Designing a two-helix minibinder against an ArsR/SmtB family transcription factor

The target is an ArsR/SmtB family transcription factor from the Terrabacteria group.

Target sequence: MDGRQVFDSLAGDARRFHALADPNRLAILCALQQGEKCACELLEDLQISQPTLSHHMKLLVGSGLVAVRKEGRWMHYSIVPEAAQSFRVMMEQYARCACEEDASISCFS

Starting binder, the first parent sequence: GKLRKKFEERTELFARFYRLMEILFRFEVRNDPNMTEEKIERMKRAMAEFKRAAKKYLAELKAEAEEEEANQ

Structure prediction before any mutation:
Amino acid sequence: MDGRQVFDSLAGDARRFHALADPNRLAILCALQQGEKCACELLEDLQISQPTLSHHMKLLVGSGLVAVRKEGRWMHYSIVPEAAQSFRVMMEQYARCACEEDASISCFS
Amino acid sequence: GKLRKKFEERTELFARFYRLMEILFRFEVRNDPNMTEEKIERMKRAMAEFKRAAKKYLAELKAEAEEEEANQ
Repeated sequence: MDGRQVFDSLAGDARRFHALADPNRLAILCALQQGEKCACELLEDLQISQPTLSHHMKLLVGSGLVAVRKEGRWMHYSIVPEAAQSFRVMMEQYARCACEEDASISCFS
Repeated sequence: GKLRKKFEERTELFARFYRLMEILFRFEVRNDPNMTEEKIERMKRAMAEFKRAAKKYLAELKAEAEEEEANQ
């Protein structure tokens, strides 16, 4: 598989990750990289409306990147560690395959 | 043309994908109690190689788009 085919395949994978389609979802993930946050903390951090946050969280939770924990009536969100690990492994595979292409030259061992 | 739109879409998509990788990498470094210096360096190398290879891919796609436009 050459590097062109690797990145064409990656583009398809990236479209399946709804987190990449909207800057607000990336900002939410950035806020969560520090640890679990409640919905109110995210609203303050991102200065977005509650319906907007709710929409994005449905997509992030549905994708498996974010988990929700209910404590009474309070919603707490966090990045799923296994999802972060899977994403890293996928990225390492793409980098390895791209480096093994003749025209792209080997860059790993 | 068609290839120019593909180039523009892939450029934005891979920039967002790289940003996502940075966010998740920093999350792992901060939250994995078994994180090692060796794992951090392996992850940094993989991210750098992805960025280099993605730039090469996008440059090739851009050149193809320019050829398409010149032939129209």

All structures and outcomes below are computed, not measured.

1. The first round tests L24V/K39E. On the binder's first helix, L24 packs against target I79, A84 and F87; on its second, K39 sits near target R88, a pairing of like charges. The double mutant is predicted to be strongly deleterious, so the parent sequence stands. The model gives no reliable placement for either new side chain. Valine is smaller than leucine and may fill the hydrophobic site less well, whereas K39E should, on charge alone, suit R88. The two effects are not separated.

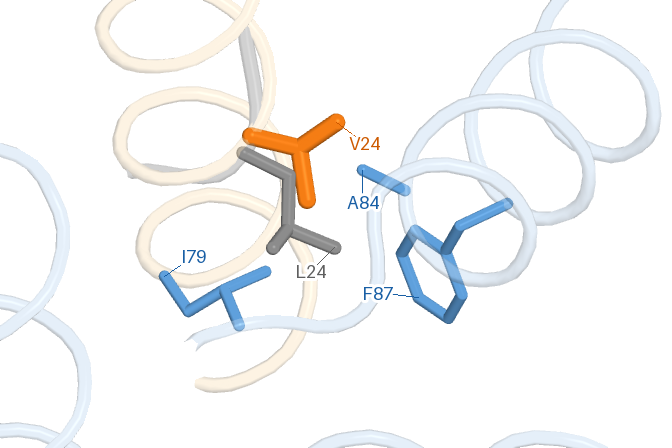
Close-up of L24V, with the old side chain gray, the new one orange and target residues I79, A84 and F87 blue; the variant is laid onto the earlier design's pose. In every panel, a dashed line is a polar contact in that particular model; the discussion ignores those that don't recur across predictions.

2. Next comes L13F/K55E. L13, on helix 1, touches target A11 and A14, while K55, on helix 2, has no steady contact. This pair is predicted to be beneficial and becomes the new parent sequence. F13 now packs on target L10, A11 and F17, and binder F50 gains M91, Y94 and A95; E49 loses its contact with C99. E55 still touches nothing steadily. The larger aromatic ring probably covers more of the hydrophobic surface, though K55E was not tested apart from it.

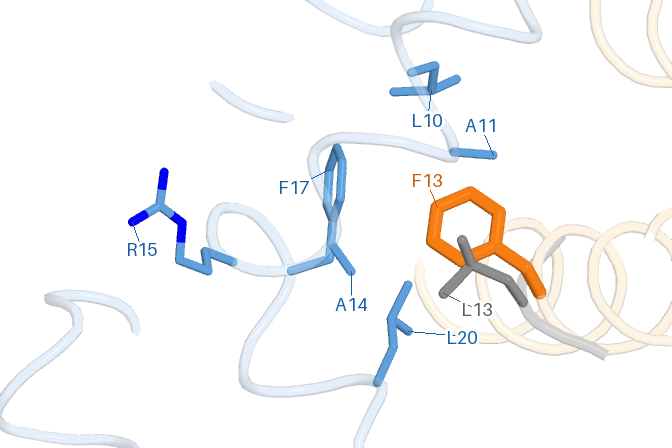
Close-up of L13F with target residues L10, A11, A14, R15, F17 and L20.

3. R16S/E28A changes two polar positions on helix 1. The side chain of R16 hydrogen-bonds to the backbone of target L20 and packs on L20 and L26. E28 forms a salt bridge with target R88 and also touches A84 and Q85. The prediction is strongly deleterious, and the parent sequence is kept. No dependable interface is modelled for the variant. Serine is much shorter than arginine, and alanine cannot pair with R88's charge, so either loss could contribute.

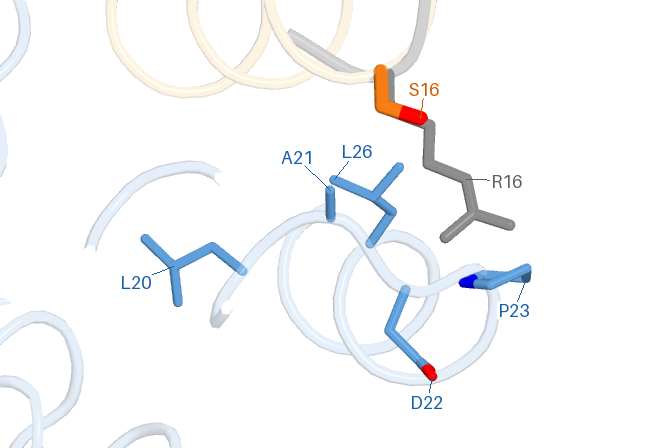
Close-up of R16S with target residues L20, A21, D22, P23 and L26.

4. F17I/F27W alters two aromatic residues of helix 1. F17 packs among target L10, F17, L20, F87 and M90; F27 lies further along, against Q33, I79, P81 and A84. Together the mutations are predicted to be strongly deleterious, leaving the parent sequence unchanged. The new contacts cannot be read with confidence. Isoleucine lacks an aromatic ring and tryptophan is bulkier than phenylalanine, so a poorer fit at one or both sites is plausible.

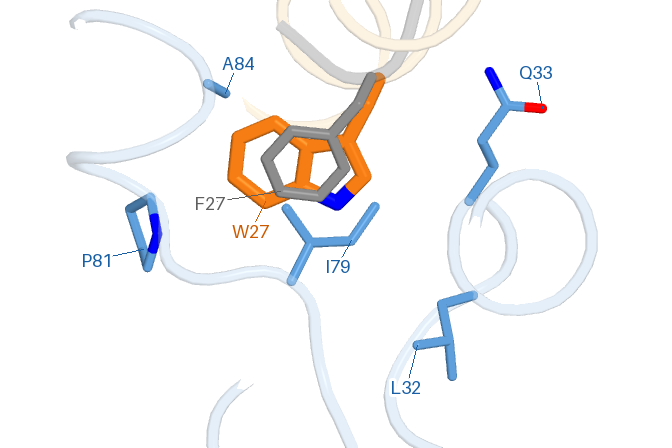
Close-up of F27W with target residues L32, Q33, I79, P81 and A84.

5. In R10M/L20A, both positions are again on helix 1. R10 makes a salt bridge with target D8 and packs on A11, while L20 packs on target L20, L26 and F87. The model rates the change strongly deleterious, and the parent sequence remains. M10 keeps A11 but not the salt bridge; A20 keeps only target L20. Nearby, F13 loses A11, and F14 loses L10 and A11. Lost charge pairing and a smaller hydrophobic side chain are both likely contributors.

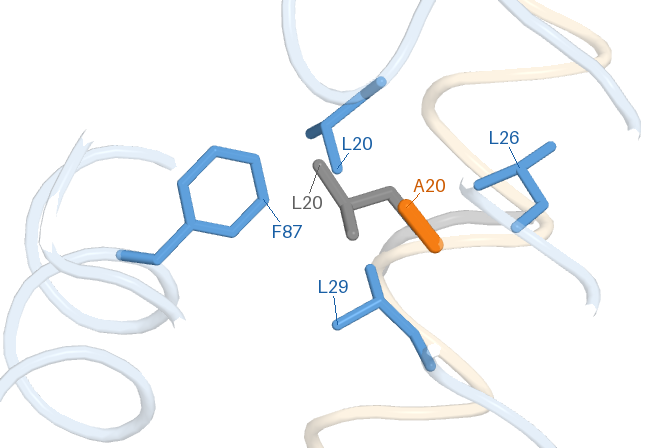
Close-up of L20A with target residues L20, L26, L29 and F87.

6. I23M/E49M places methionine on both helices. I23, on helix 1, packs on target L26, L29, C30 and Q33; E49, on helix 2, only grazes C99. A strongly deleterious effect is predicted, and the parent sequence is retained. The variant's contacts are too uncertain to interpret. Methionine is hydrophobic like isoleucine but longer and more flexible, so its shape may suit the I23 site less well; E49M could also matter.

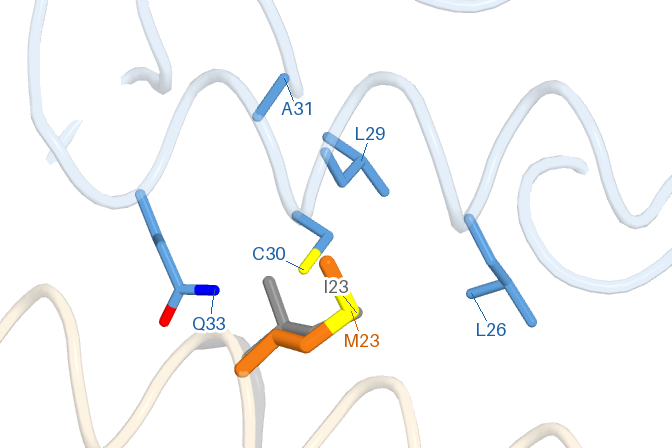
Close-up of I23M with target residues L26, L29, C30, A31 and Q33, the variant laid onto the earlier design's pose.

7. F13L/A54F returns leucine to position 13 and enlarges a small residue on helix 2. F13 packs on target L10, A11 and F17, and A54 on F7. This combination is predicted to be deleterious, so it is not carried forward. Neither new side chain holds a steady target contact, and neighboring F14 loses F7, L10 and A11. The added bulk at position 54 may disturb the packing, but the smaller side chain at position 13 could also be responsible.

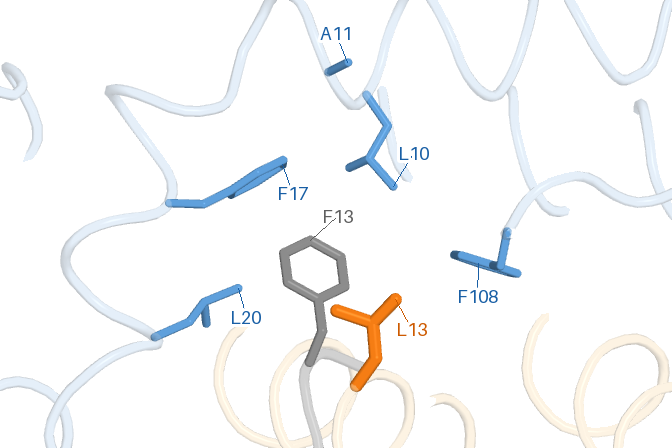
Close-up of F13L with target residues L10, A11, F17, L20 and F108.

8. F27I/L61I revisits the helix 1 phenylalanine that packs on target Q33, I79, P81 and A84. L61, on helix 2, makes only marginal contact with R4. The outcome is predicted to be strongly deleterious; the parent sequence stays in place. The modelled binding arrangement is not trustworthy. Because L61 contributes so little contact, loss of the aromatic ring at position 27 is the likelier problem, though the pair does not prove it.

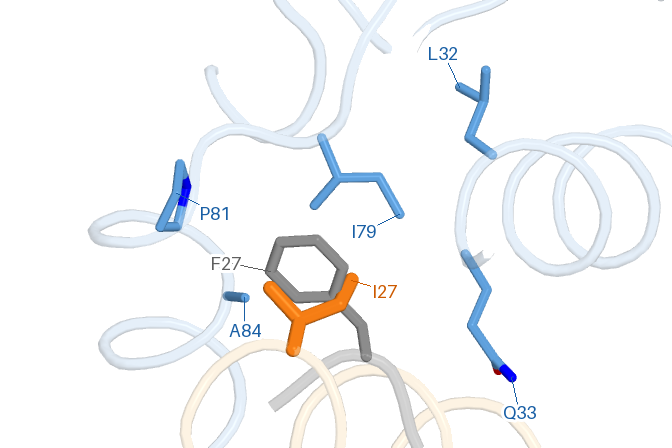
Close-up of F27I with target residues L32, Q33, I79, P81 and A84.

9. F13A/F27W combines two helix 1 mutations. F13 contacts target L10, A11 and F17; F27 contacts Q33, I79, P81 and A84. Again the prediction is strongly deleterious, with no change of parent sequence. Neither replacement has a well-defined modelled position. Alanine removes most of the hydrophobic bulk at position 13, while tryptophan adds bulk at position 27, so the loss cannot be assigned to one site.

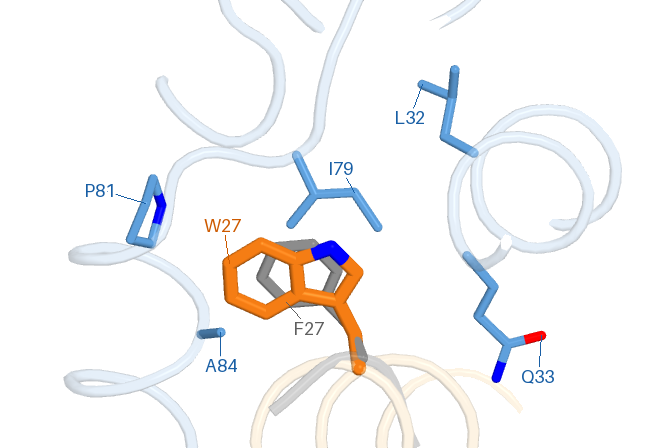
Close-up of F27W, here paired with F13A, showing target residues L32, Q33, I79, P81 and A84.

10. K6S/R30Y affects both ends of helix 1. K6 forms a salt bridge with target D8 but also lies near the like-charged R4, and R30 lightly touches Q33 and Q34. The swap is predicted to be neutral and is not adopted. S6 has no steady contact, whereas Y30 packs on both glutamines. One reading is that the tyrosine's contacts offset the lost salt bridge, but the individual effects remain unknown.

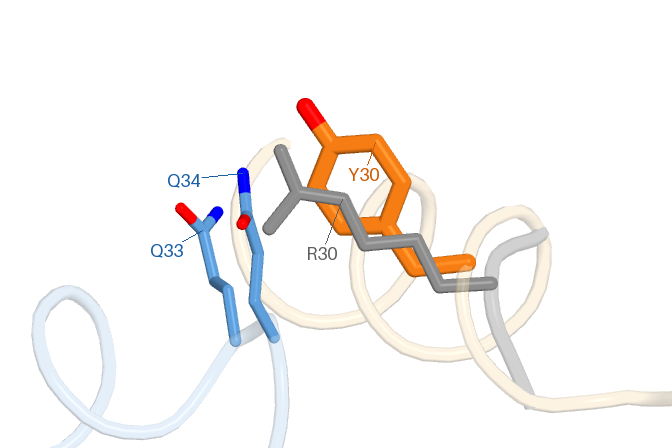
Close-up of R30Y with target residues Q33 and Q34.

11. F17Y/I23H adds polarity to two hydrophobic positions on helix 1. F17 packs on target L10, F17, L20, F87 and M90; I23 meets L26, L29, C30 and Q33. The mutations are predicted to be strongly deleterious, and the parent sequence is unchanged. The complex is not modelled clearly enough to assign new contacts. Tyrosine's hydroxyl and histidine's polar ring may each be costly in such largely hydrophobic surroundings.

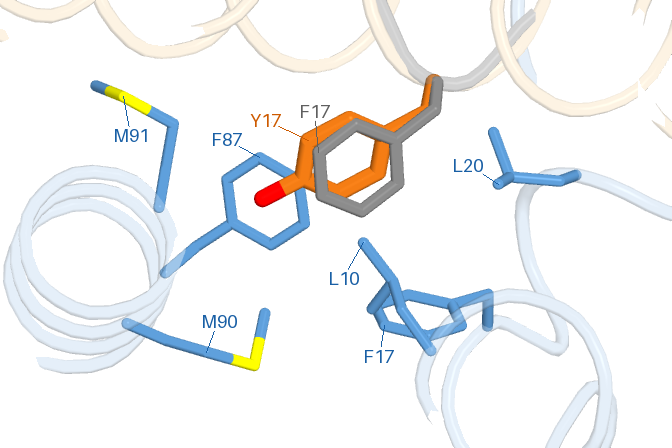
Close-up of F17Y with target residues L10, F17, L20, F87, M90 and M91, the variant laid onto the earlier design's pose.

12. F50Q/E64A moves to helix 2. F50 packs on target F7, L10, M91, Y94 and A95, while E64 forms a salt bridge with R4. Replacing both is predicted to be strongly deleterious, so the parent sequence continues. No firm interface emerges from the model. Glutamine is a polar substitute for an aromatic residue in a mostly hydrophobic patch, and alanine cannot replace the charge pairing with R4; both may hurt.

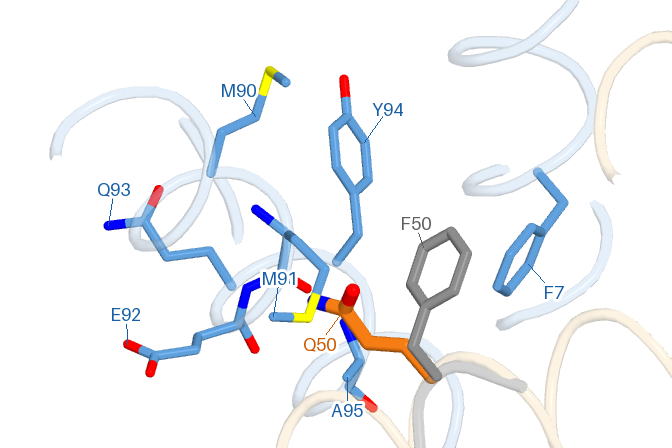
Close-up of F50Q with target residues F7, M90, M91, E92, Q93, Y94 and A95, the variant laid onto the earlier design's pose.

13. F17W/R26K stays on helix 1. F17 contacts target L10, F17, L20, F87 and M90, and R26 barely reaches Q33. The variant is predicted to be deleterious and is set aside. W17 retains L10 and target F17 and gains M91, but loses L20, F87 and M90; K26 packs on Q33. Tryptophan's larger size probably prevents it from occupying the site as phenylalanine does.

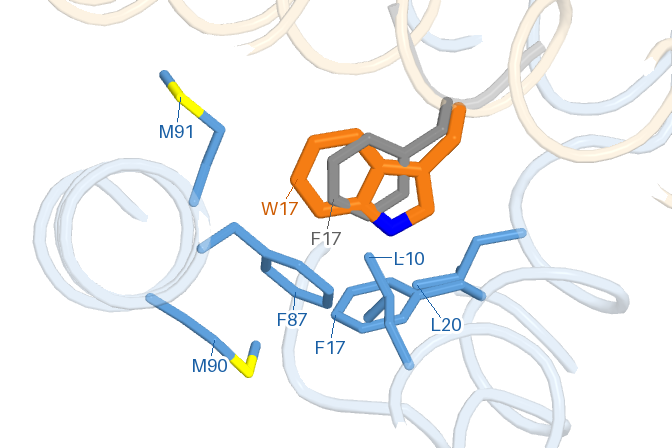
Close-up of F17W with target residues L10, F17, L20, F87, M90 and M91.

14. F27W/L61A pairs the aromatic exchange on helix 1 with a smaller residue on helix 2. F27 packs on target Q33, I79, P81 and A84; L61 only brushes R4. The prediction is strongly deleterious, and the parent sequence is preserved. Yet W27 keeps all four contacts, and new salt bridges link R42 to E92 and K56 to D102. K6 loses its salt bridge with D8, and F50 loses A95. These contact changes do not clearly explain so large a decline.

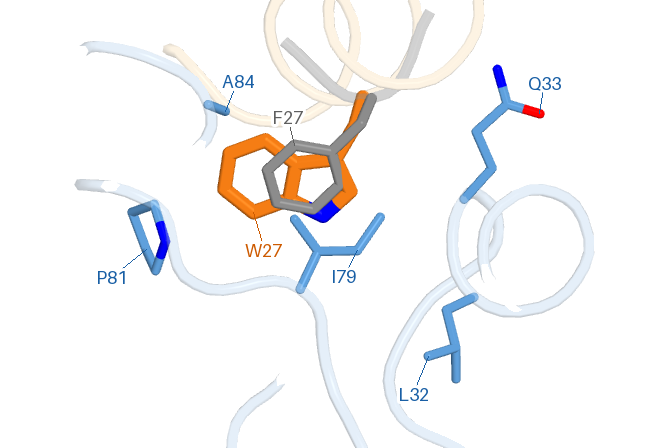
Close-up of F27W, here paired with L61A, showing target residues L32, Q33, I79, P81 and A84.

15. L20N/R26W replaces a hydrophobic and a charged residue on helix 1. L20 packs on target L20, L26 and F87, while R26 makes slight contact with Q33. This is predicted to be strongly deleterious, so neither mutation is kept. The variant's placement on the target is unresolved. Asparagine's polar side chain is a likely mismatch for the hydrophobic site around L20, although the large tryptophan may add to the difficulty.

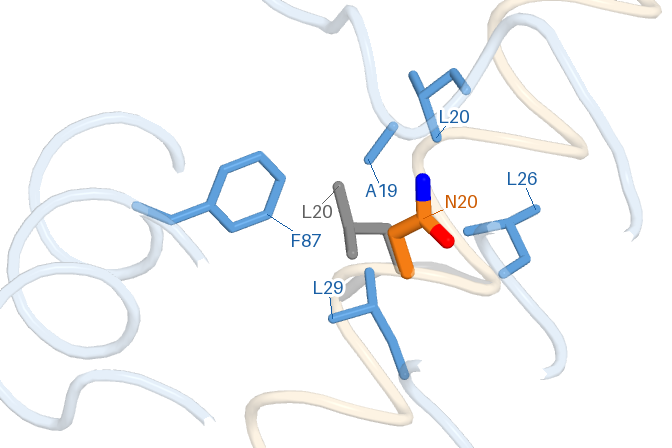
Close-up of L20N with target residues A19, L20, L26, L29 and F87, the variant laid onto the earlier design's pose.

16. E49R/A53L changes two positions on helix 2. E49 hardly contacts target C99, and A53 packs on F7. Together they are predicted to be beneficial and enter the new parent sequence. R49 packs on C99, while L53 touches F7, A95 and C99; A46 loses M91. Leucine's greater hydrophobic size plausibly explains the broader contact at position 53, but the benefit belongs to the pair.

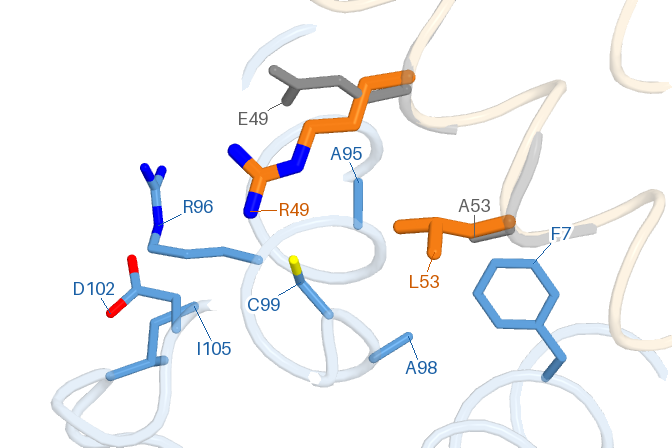
Close-up of A53L and E49R with target residues F7, A95, R96, A98, C99, D102 and I105.

17. M21Y/F50W enlarges one residue on each helix. M21 packs on target F87 and M91; F50 packs on F7, L10, M91 and A95. The prediction is deleterious, and the parent sequence from the previous round is retained. Y21 gains R88 and E92, including a hydrogen bond to E92, but loses F87. W50 loses M91, and F14 loses L10. The added bulk may disrupt surrounding hydrophobic packing despite the new polar contact.

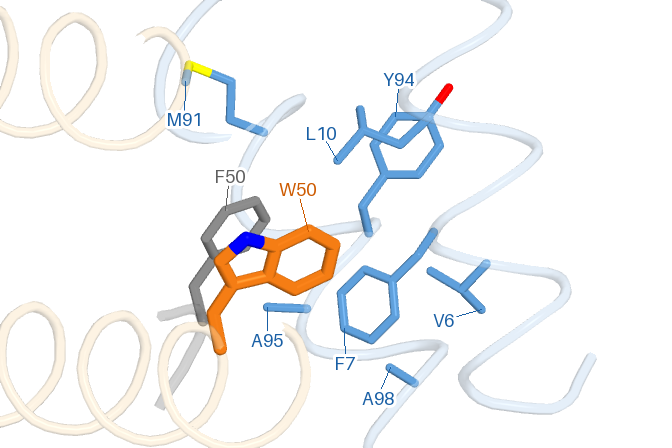
Close-up of F50W with target residues V6, F7, L10, M91, Y94, A95 and A98.

18. E28D/F50M makes a conservative charge change on helix 1 and removes an aromatic ring on helix 2. E28 salt-bridges target R88 and packs on A84 and Q85; F50 touches F7, L10, M91 and A95. The pair is predicted to be strongly deleterious and is rejected. Its contacts cannot be assigned reliably. Aspartate keeps the charge on a shorter side chain, and methionine lacks the ring, so either position could be involved.

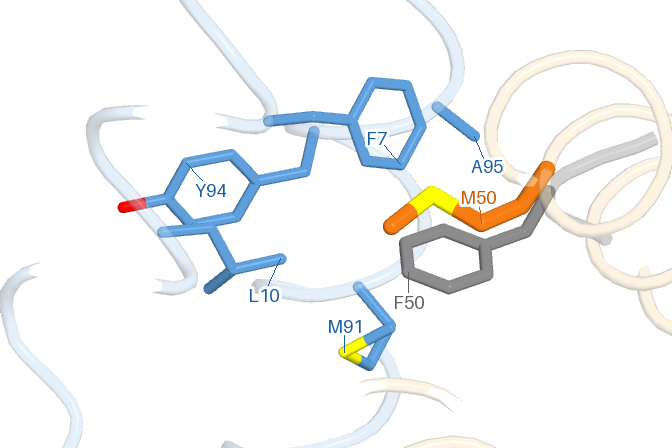
Close-up of F50M with target residues F7, L10, M91, Y94 and A95.

19. R19H/E28P alters helix 1 at two contact positions. R19 packs on target L26, while E28 contacts A84 and Q85 and salt-bridges R88. The result is predicted to be strongly deleterious, leaving the parent sequence intact. The model does not define a dependable set of new contacts. Proline removes the negative charge and is generally unfavorable within a helix, making E28P a probable contributor, though R19H is not excluded.

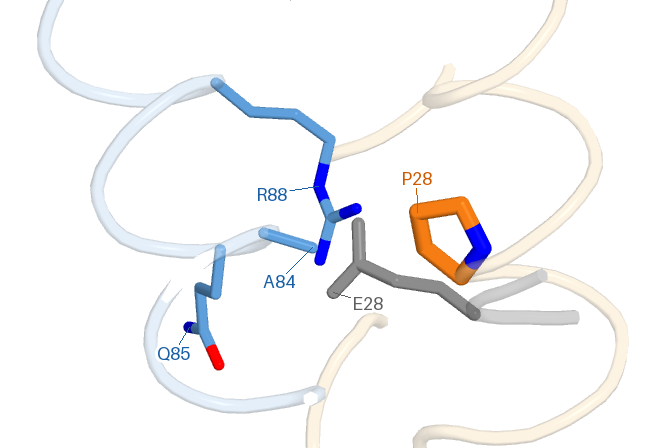
Close-up of E28P with target residues A84, Q85 and R88.

The overall best is the parent sequence from round 16, carrying L13F/K55E and E49R/A53L. It is predicted to be far better than the starting design.

Final binder sequence: GKLRKKFEERTEFFARFYRLMEILFRFEVRNDPNMTEEKIERMKRAMARFKRLAEKYLAELKAEAEEEEANQ

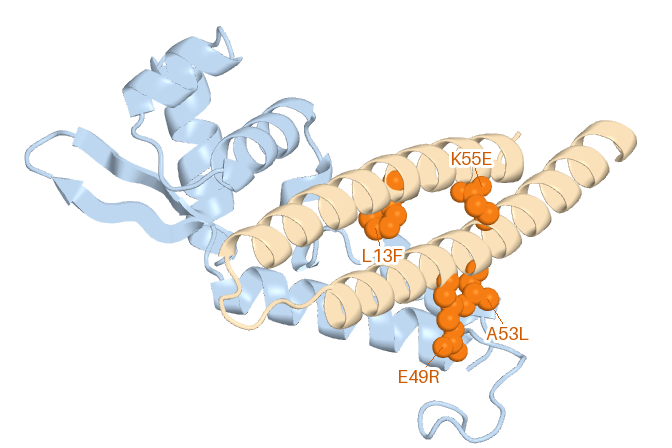
The whole final complex, with the target pale blue, the binder pale orange and the side chains that differ from the start shown as orange spheres.

What this target wants, according to the predictions, is a hydrophobic face on helix 1 with charged residues at selected positions. Phenylalanine is favored at binder positions 13, 17 and 27, leucine at 20 and 24, and isoleucine at 23. At position 17, isoleucine, tyrosine and tryptophan all appear in losing pairs; at 27, isoleucine and tryptophan do too. The failure of F27W despite its preserved contacts warns against judging a mutation by contacts alone.

Helix 2 adds a second hydrophobic patch. Phenylalanine is favored at position 50, where glutamine, tryptophan and methionine all occur in losing pairs, and leucine at 53 extends contact toward target A95 and C99. Arginine at 49 accompanies that gain, but its own value is unresolved. Small A54 is the safer choice, since its one enlargement accompanied a loss.

Charge should match the target locally: R10 faces D8, E28 faces R88 and E64 faces R4, while R16 reaches the backbone near L20 and A21. The predictions favor keeping these residues, and avoiding polar replacements in the hydrophobic patches, loss of bulk there, or proline at position 28. Larger is not always better: phenylalanine helps at 13 and leucine at 53, yet tryptophan never improves a design here. Because every round changes two positions, these remain working preferences rather than isolated effects.